Researcher: A proline in a target loop, flanked by tyrosine and alanine, marks this site on an MD-2-related lipid-recognition domain-containing protein from Entelegynae spiders.

The target sequence, possibly a single domain, is: MFSAVILSTILMSQAWALKYTDCGSKTGKILNVQVTGCEETDVCEFKRGEKYNYDVSFESLKDTETLKTVIHGIIGGVALPFPVQNPNACEHSAIECPLQSGQTYNYGYEIEVRRAYPALQANVKWELKDDNNEDVVCVLIPVKVV

The starting 84-residue minibinder is: DIENMSDEELVKEIEKKIKKLKKKYPEYSDKIEKLAKLLRKKYKKADKKKKRVYLILAYIALDDADKGNLEALDFVIEMIEKMQ

This is the structural model for those sequences.
Amino acid sequence: MFSAVILSTILMSQAWALKYTDCGSKTGKILNVQVTGCEETDVCEFKRGEKYNYDVSFESLKDTETLKTVIHGIIGGVALPFPVQNPNACEHSAIECPLQSGQTYNYGYEIEVRRAYPALQANVKWELKDDNNEDVVCVLIPVKVV
Amino acid sequence: DIENMSDEELVKEIEKKIKKLKKKYPEYSDKIEKLAKLLRKKYKKADKKKKRVYLILAYIALDDADKGNLEALDFVIEMIEKMQ
């Protein structure tokens, strides 16, 4: 009985929410994670040739002058670095650096899924790193490239 | 499935896919050989973790090329060239 009710509730509420894992946010607290155009709750399907927007809301728990975007694709248990065109997160969105402890920020990034990307399944690790190279945000998203 | 394959099994499968693709897409033989040469060069100098990264990338690209996405060969060559 609880399993059926929980499943129904999860399906209805998660039709609008992306499933993610906090993989080690230390100097920040994740408040919300969204990927626009991705409706799958268990595994986000990225269609080759399409663009998606990644948005994360977080509270900073520590002052930091800088914020750096780092992305890895985890495939077959191996972390592959993914190049980021502009890793300076202070320039990407409405984030005004320096970050202040206790303040809430919104980070946005446009994901381009190139047609040349192989069809595969990966866990994408998305990190925002502070002045000390520690994770303000660590988000892990299961992804399938189709 | 890839997660359960040893490095030796991956090498064997990569060699098999290279042979198959050269027959299936003879016009891509030069590009396939470019990937093979690059892989051998990078693999030789890499530590154990990077060796497995190169093998997984090559396997995935060759498999996707066999399914018709030949552009995956260009992407993986570019990725492997830029990795340090």

How do they meet?

Modeller: All structures and outcomes here are computed predictions, judged at the interface, rather than measurements. The proline is target P118, approached by the binder's third and fourth helices. Helix 3 also covers target strand residues I75, V78, L80 and L120, and its D64 forms a salt bridge with target R48.

Researcher: Binder A72, in helix 4, rests against target P118. What does A72T do?

Modeller: The modelled interface improves greatly, and this becomes the working design. T72 keeps the proline contact and hydrogen-bonds to the backbone of target A116. The binder shifts, bringing its K50, V53 and M79 against target V78, I75 and L80, respectively, while some other contacts lapse. Threonine adds both a hydroxyl and a methyl group, so the gain may reflect repacking as well as the bond.

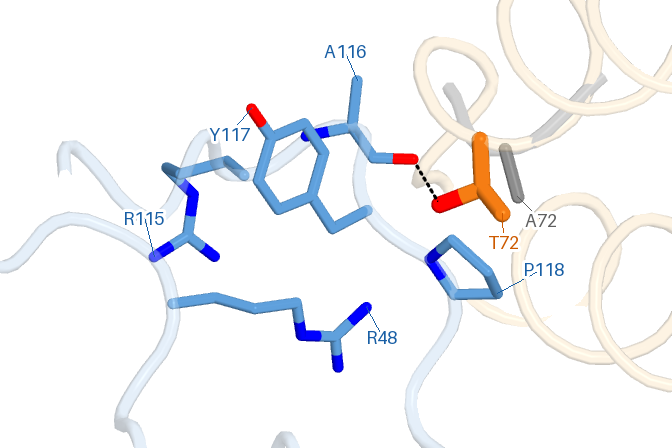
A72T is shown near target A116 and P118, with the old side chain gray, the new one orange and target residues blue. The close-ups each come from a single predicted structure, whose polar contacts are dashed; only those that persist from model to model count as bonds in the text.

Researcher: Binder K50 touches target V78, I60 meets P118 and L120, E71 meets A116, and F75 spans A116 to P118. What about K50A/I60L/E71R/F75L?

Modeller: It is expected to hurt considerably and is dropped. The binder moves, A50 has no lasting contact, L75 misses target P118, and binder M79 and M83 leave target L80. L60 and R71 retain their partners. Losing the broad aromatic ring may matter, but these replacements cannot be separated.

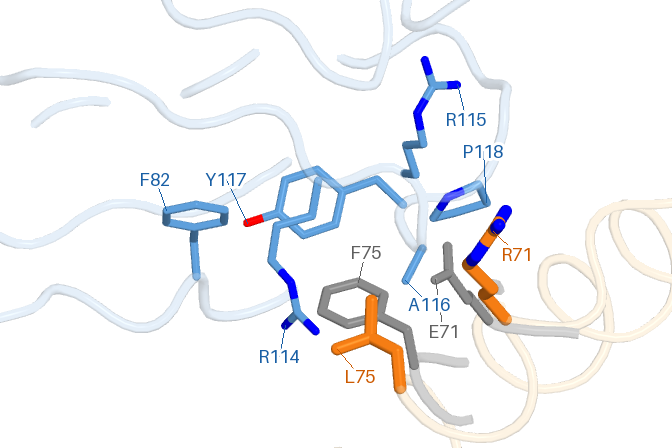
F75L and E71R are shown with target F82 and R114 through P118.

Researcher: K50I/L57F/I60W/F75V revisits some of those positions and includes binder L57, which grazes target I75, L80, P118 and L120. How does it fare?

Modeller: It underperforms badly in silico and is set aside. No reliable placement emerges, so there are no new contacts to interpret. Larger rings on helix 3 might crowd the target strands while valine leaves the loop poorly covered.

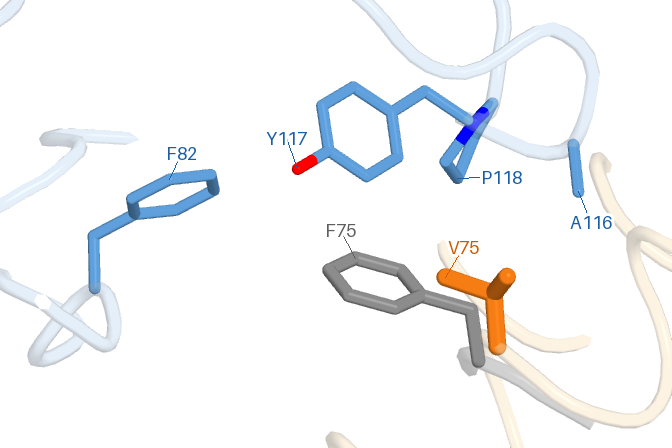
F75V is shown with target F82, A116, Y117 and P118.

Researcher: And I2P/E3Q/K50S/I60S? Binder I2 and E3, in the opening loop, have no stable partners, while K50 and I60 still meet target V78 and the P118 and L120 patch.

Modeller: The modelled interaction gets stronger, and all four replacements carry forward. Binder Q3 lies against target L120 and Q121 and hydrogen-bonds to the Q121 backbone. S60 touches target L120 and bonds to the A119 backbone, while P2 and S50 make only glancing contact. Binder I56 also gains target L120, and N69 bonds to the target R115 backbone. Neutral polar groups pairing with exposed backbone plausibly contribute.

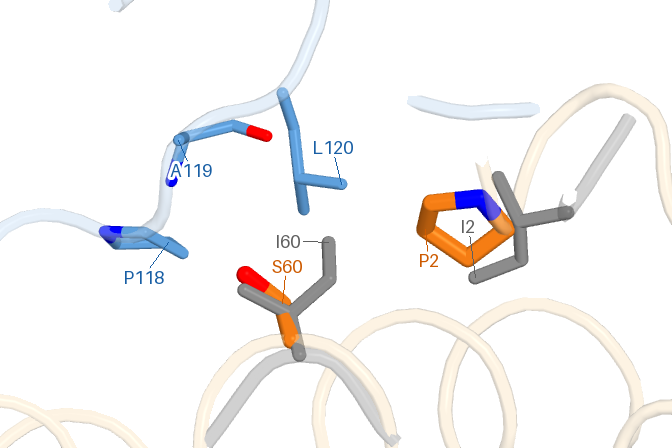
I60S and I2P are shown with target P118, A119 and L120.

Researcher: With binder Q3 now against target L120 and bonded to Q121, what follows from Q3L alone?

Modeller: It is expected to reduce affinity, so glutamine stays. Leucine still meets target Q121 but loses L120 and the hydrogen bond, and binder V53 leaves target I75. The likely cause is that leucine has no amide to offer the backbone.

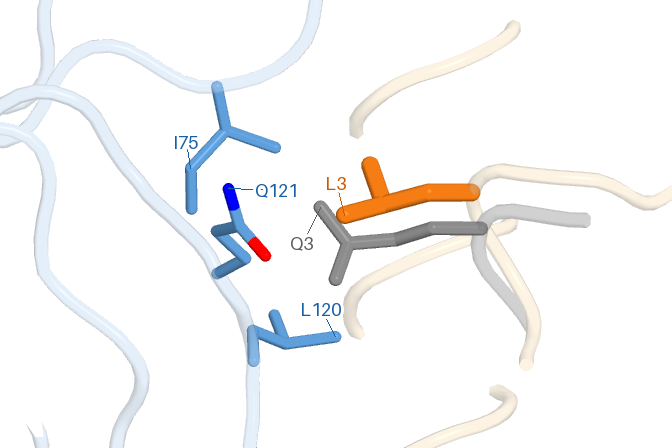
Q3L is shown with target I75, L120 and Q121.

Researcher: Binder D7, K31 and Y54, in helices 1, 2 and 3, have no persistent target contact, and loop residue M83 touches target L80. What does D7N/K31T/Y54L/M83V give?

Modeller: It outperforms the working design in silico and takes its place. V83 keeps target L80, and the other new residues stay off the interface. Binder V76 and M79 gain target P118 and K82 gains P81, although T72 loses its hydrogen bond. Helix 4 may sit more snugly, but no single replacement can take the credit.

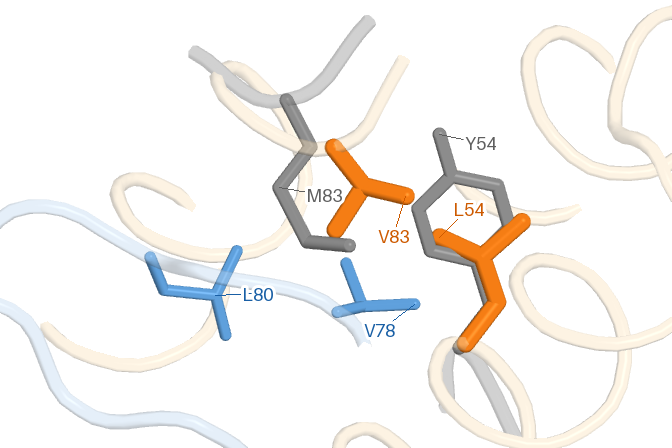
M83V and Y54L are shown with target V78 and L80.

Researcher: Consider D64K/F75I/V76T/M79F. Binder D64 pairs with target R48. F75, V76 and M79 converge on target P118, with F75 and M79 also reaching F82.

Modeller: The modelled interface deteriorates sharply, and the variant is discarded. K64 puts a positive charge beside target R48. Binder I75 loses target F82 and P118 while reaching R114, and T76 disengages, though F79 adds target Y117. Charge repulsion and poorer cover of the proline probably outweigh the return of T72's hydrogen bond.

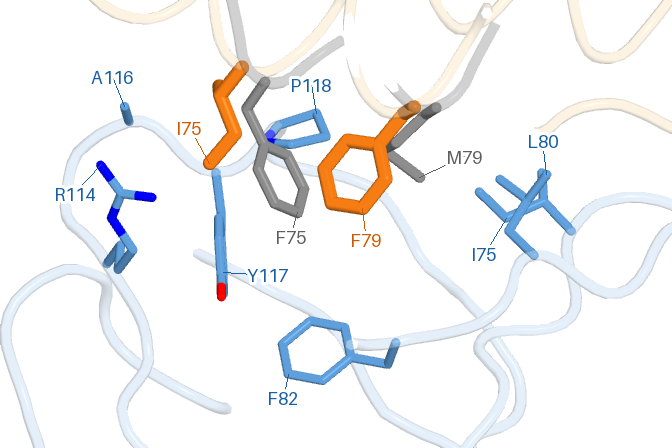
F75I and M79F are shown with target F82, R114, Y117 and P118.

Researcher: What about S50G/V53A/S60I/V83M? Binder S50 skims target V78, V53 covers I75, G76 and V78, S60 meets L120, and V83 meets L80.

Modeller: The modelled interaction gets weaker, so the working design stands. A53 retains only target V78. I60 adds target P118, but binder Q3 and I56 lose L120. G50 and M83 keep similar contacts. Alanine may be too short for its patch, and isoleucine may disturb its neighbours around target L120.

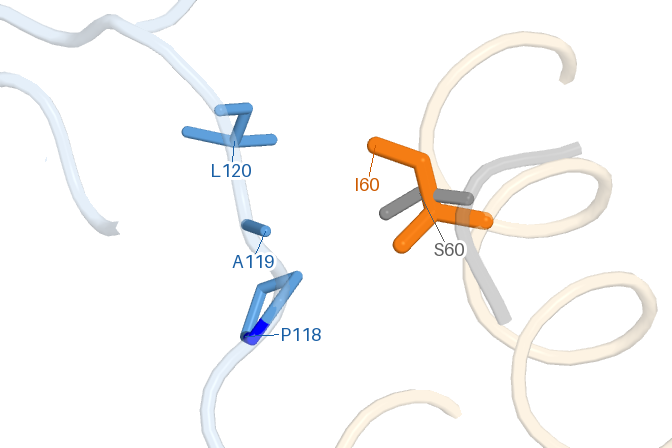
S60I is shown with target P118, A119 and L120.

Researcher: Binder E71, in helix 4, lies against target A116. What happens with E71L?

Modeller: The modelled interface is essentially unchanged, and glutamate remains. Leucine makes the same contact, suggesting that it does not depend on a negative charge.

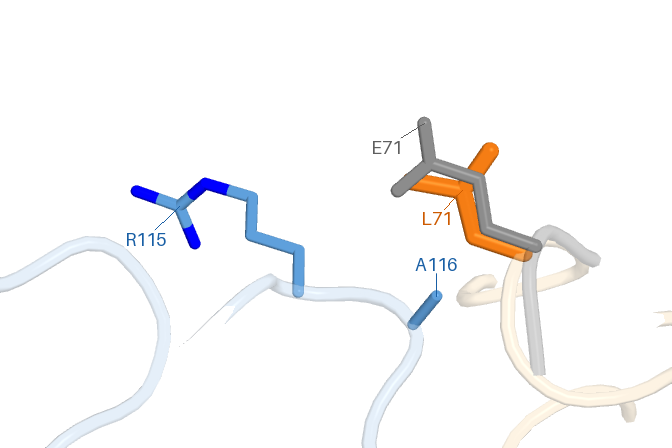
E71L is shown with target R115 and A116.

Researcher: How does Q3L fare in this working design, where Q3 still touches target L120 and bonds to the Q121 backbone?

Modeller: It is again expected to hurt and is not kept. Leucine only brushes target Q121, and binder T72 loses target P118. The same result in two backgrounds supports a role for glutamine's amide.

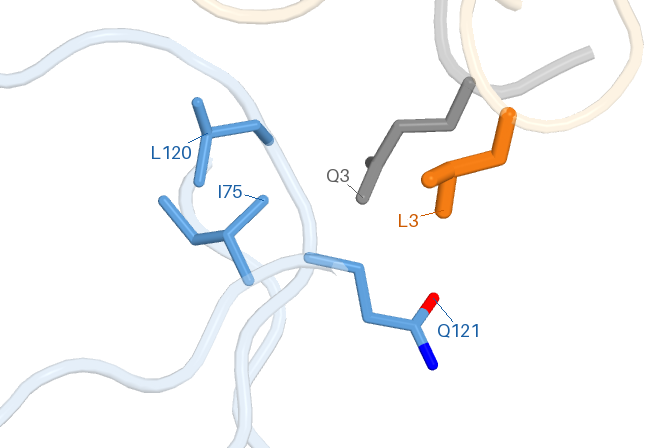
Q3L is shown beside target I75, L120 and Q121.

Researcher: And E71Y, placing a ring where the binder's glutamate meets target A116?

Modeller: It performs about the same in silico, so E71 stays. Tyrosine reaches target R115 as well as A116. This position may be too exposed for extra contact to count for much.

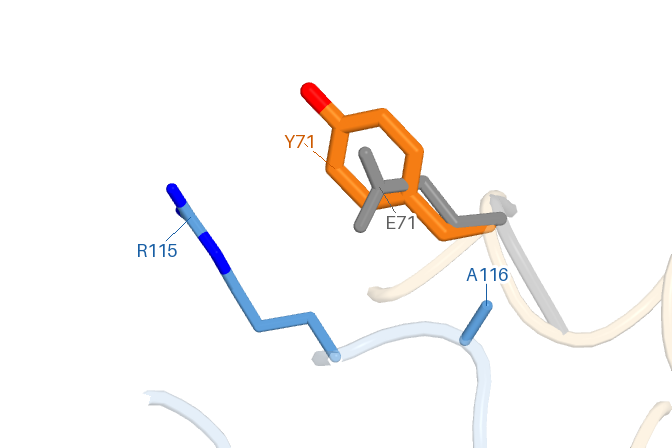
E71Y is shown with target R115 and A116.

Researcher: Binder P2 grazes target L120, D64 pairs with R48, E71 touches A116, and F75 covers F82 and A116 to P118. What does P2Y/D64W/E71W/F75W do?

Modeller: It is expected to reduce affinity greatly and is left behind. The binder cannot be placed with confidence. Removing the acid rules out the salt bridge, and so many large rings may not fit, but there are no contacts to confirm that.

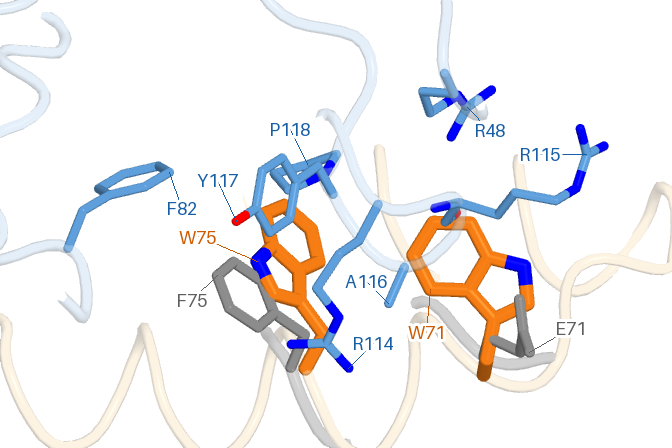
F75W and E71W are overlaid on the earlier design's pose, near target R48, F82 and R114 through P118.

Researcher: What of S50Y/V53Q/L57F/T72W? Binder S50 and L57 lightly touch the target strands, V53 sits on target I75, G76 and V78, and T72 meets A116 and P118.

Modeller: It underperforms by a wide margin in silico and is not adopted. The arrangement of the complex is uncertain here too. Tryptophan might overfill threonine's space, and glutamine might suit the hydrophobic patch poorly.

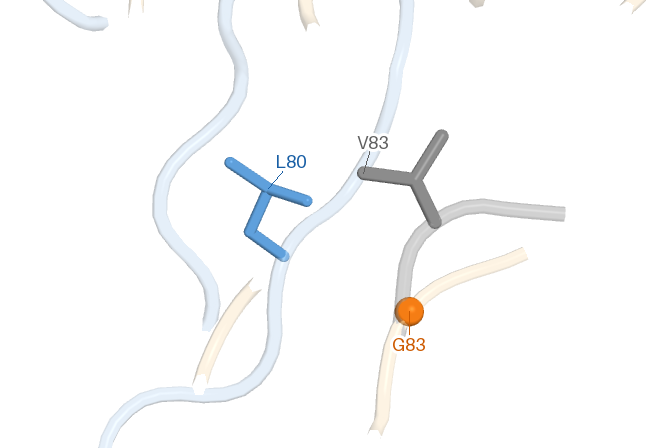
Researcher: Separately, what does V83G do, given that binder V83 rests on target L80?

Modeller: The modelled interface deteriorates, so valine stays. Glycine makes no lasting contact, and binder K82 leaves target P81, although T72 regains its hydrogen bond. A hydrophobic side chain probably helps hold this end of the binder against the strand.

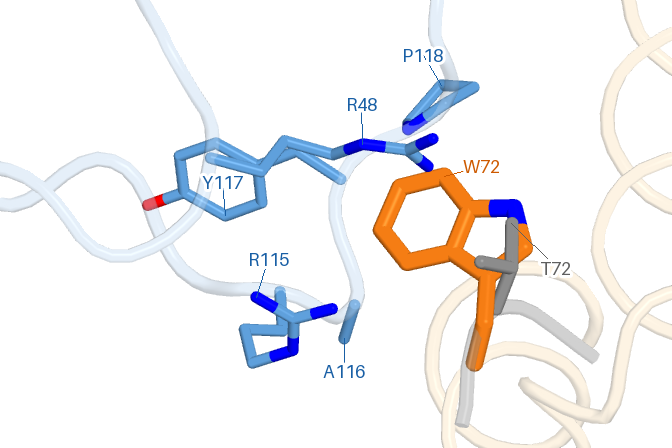
Researcher: In K49M/I56W/D64N/F75G, binder K49 starts out skimming target G76 and V78, I56 meets L120, D64 pairs with R48, and F75 covers F82 and the proline loop. What results?

Modeller: The modelled interaction gets much weaker, and nothing carries forward. M49 reaches target G77, but W56 has no stable partner and G75 scarcely meets A116. N64 hydrogen-bonds to target R48 in place of the salt bridge, and binder Q3 loses its contacts. These losses apparently outweigh a new salt bridge from binder E78 to target R114.

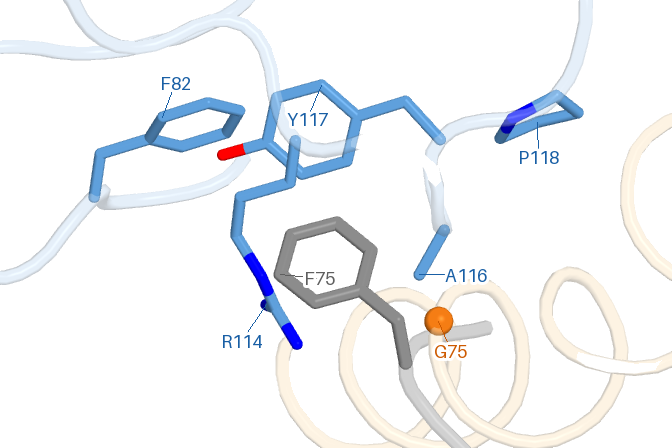
F75G is shown with target F82, R114, A116, Y117 and P118.

Researcher: And I56N/S60V/E71F/F75V? Binder I56 and S60 share target L120, E71 meets A116, and F75 spans F82 and the proline loop.

Modeller: It is expected to hurt substantially and is rejected. The binder shifts: V60 lands on target A116 and Y117, F71 on P83 and V75 on P81. N56 only grazes the loop, and binder Q3 leaves target L120 and Q121. Removing hydrophobic bulk at positions 56 and 75 may let the helices slide.

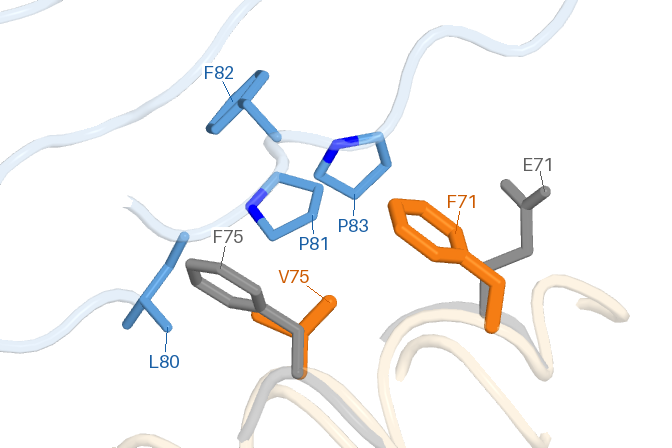
F75V and E71F are shown near target L80 through P83, with the old binder overlaid on the new pose.

Researcher: Which design is best overall?

Modeller: The one combining A72T, I2P/E3Q/K50S/I60S and D7N/K31T/Y54L/M83V. It far outperforms the start in silico, with a confidently predicted interface.

Its sequence is: DPQNMSNEELVKEIEKKIKKLKKKYPEYSDTIEKLAKLLRKKYKKADKKSKRVLLILAYSALDDADKGNLETLDFVIEMIEKVQ

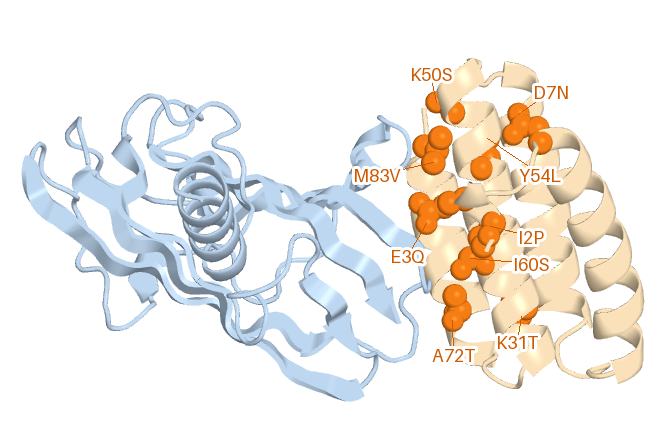
The whole final complex is shown with the target pale blue, the binder pale orange and side chains that differ from the start as orange spheres.

Researcher: What does this target want from a binder?

Modeller: The predictions favor close packing around target P118 from binder T72, F75, V76 and M79. Threonine at 72 is the clearest single gain, though its hydrogen bond is absent from the best design. Phenylalanine at 75 and an acid at 64, facing target R48, look worth keeping, but neither is ever replaced alone.

They also favor glutamine at binder position 3 for the target Q121 backbone, with N69 meeting the R115 backbone. Along the target strands, modest hydrophobic side chains suit binder positions 53, 56 and 83, alongside a small serine at 60. Position 71 accepts glutamate, leucine or tyrosine about equally. The predictions argue against leucine at 3 and glycine at 83 and, less directly, against a positive charge facing target R48 or several bulky rings added at once.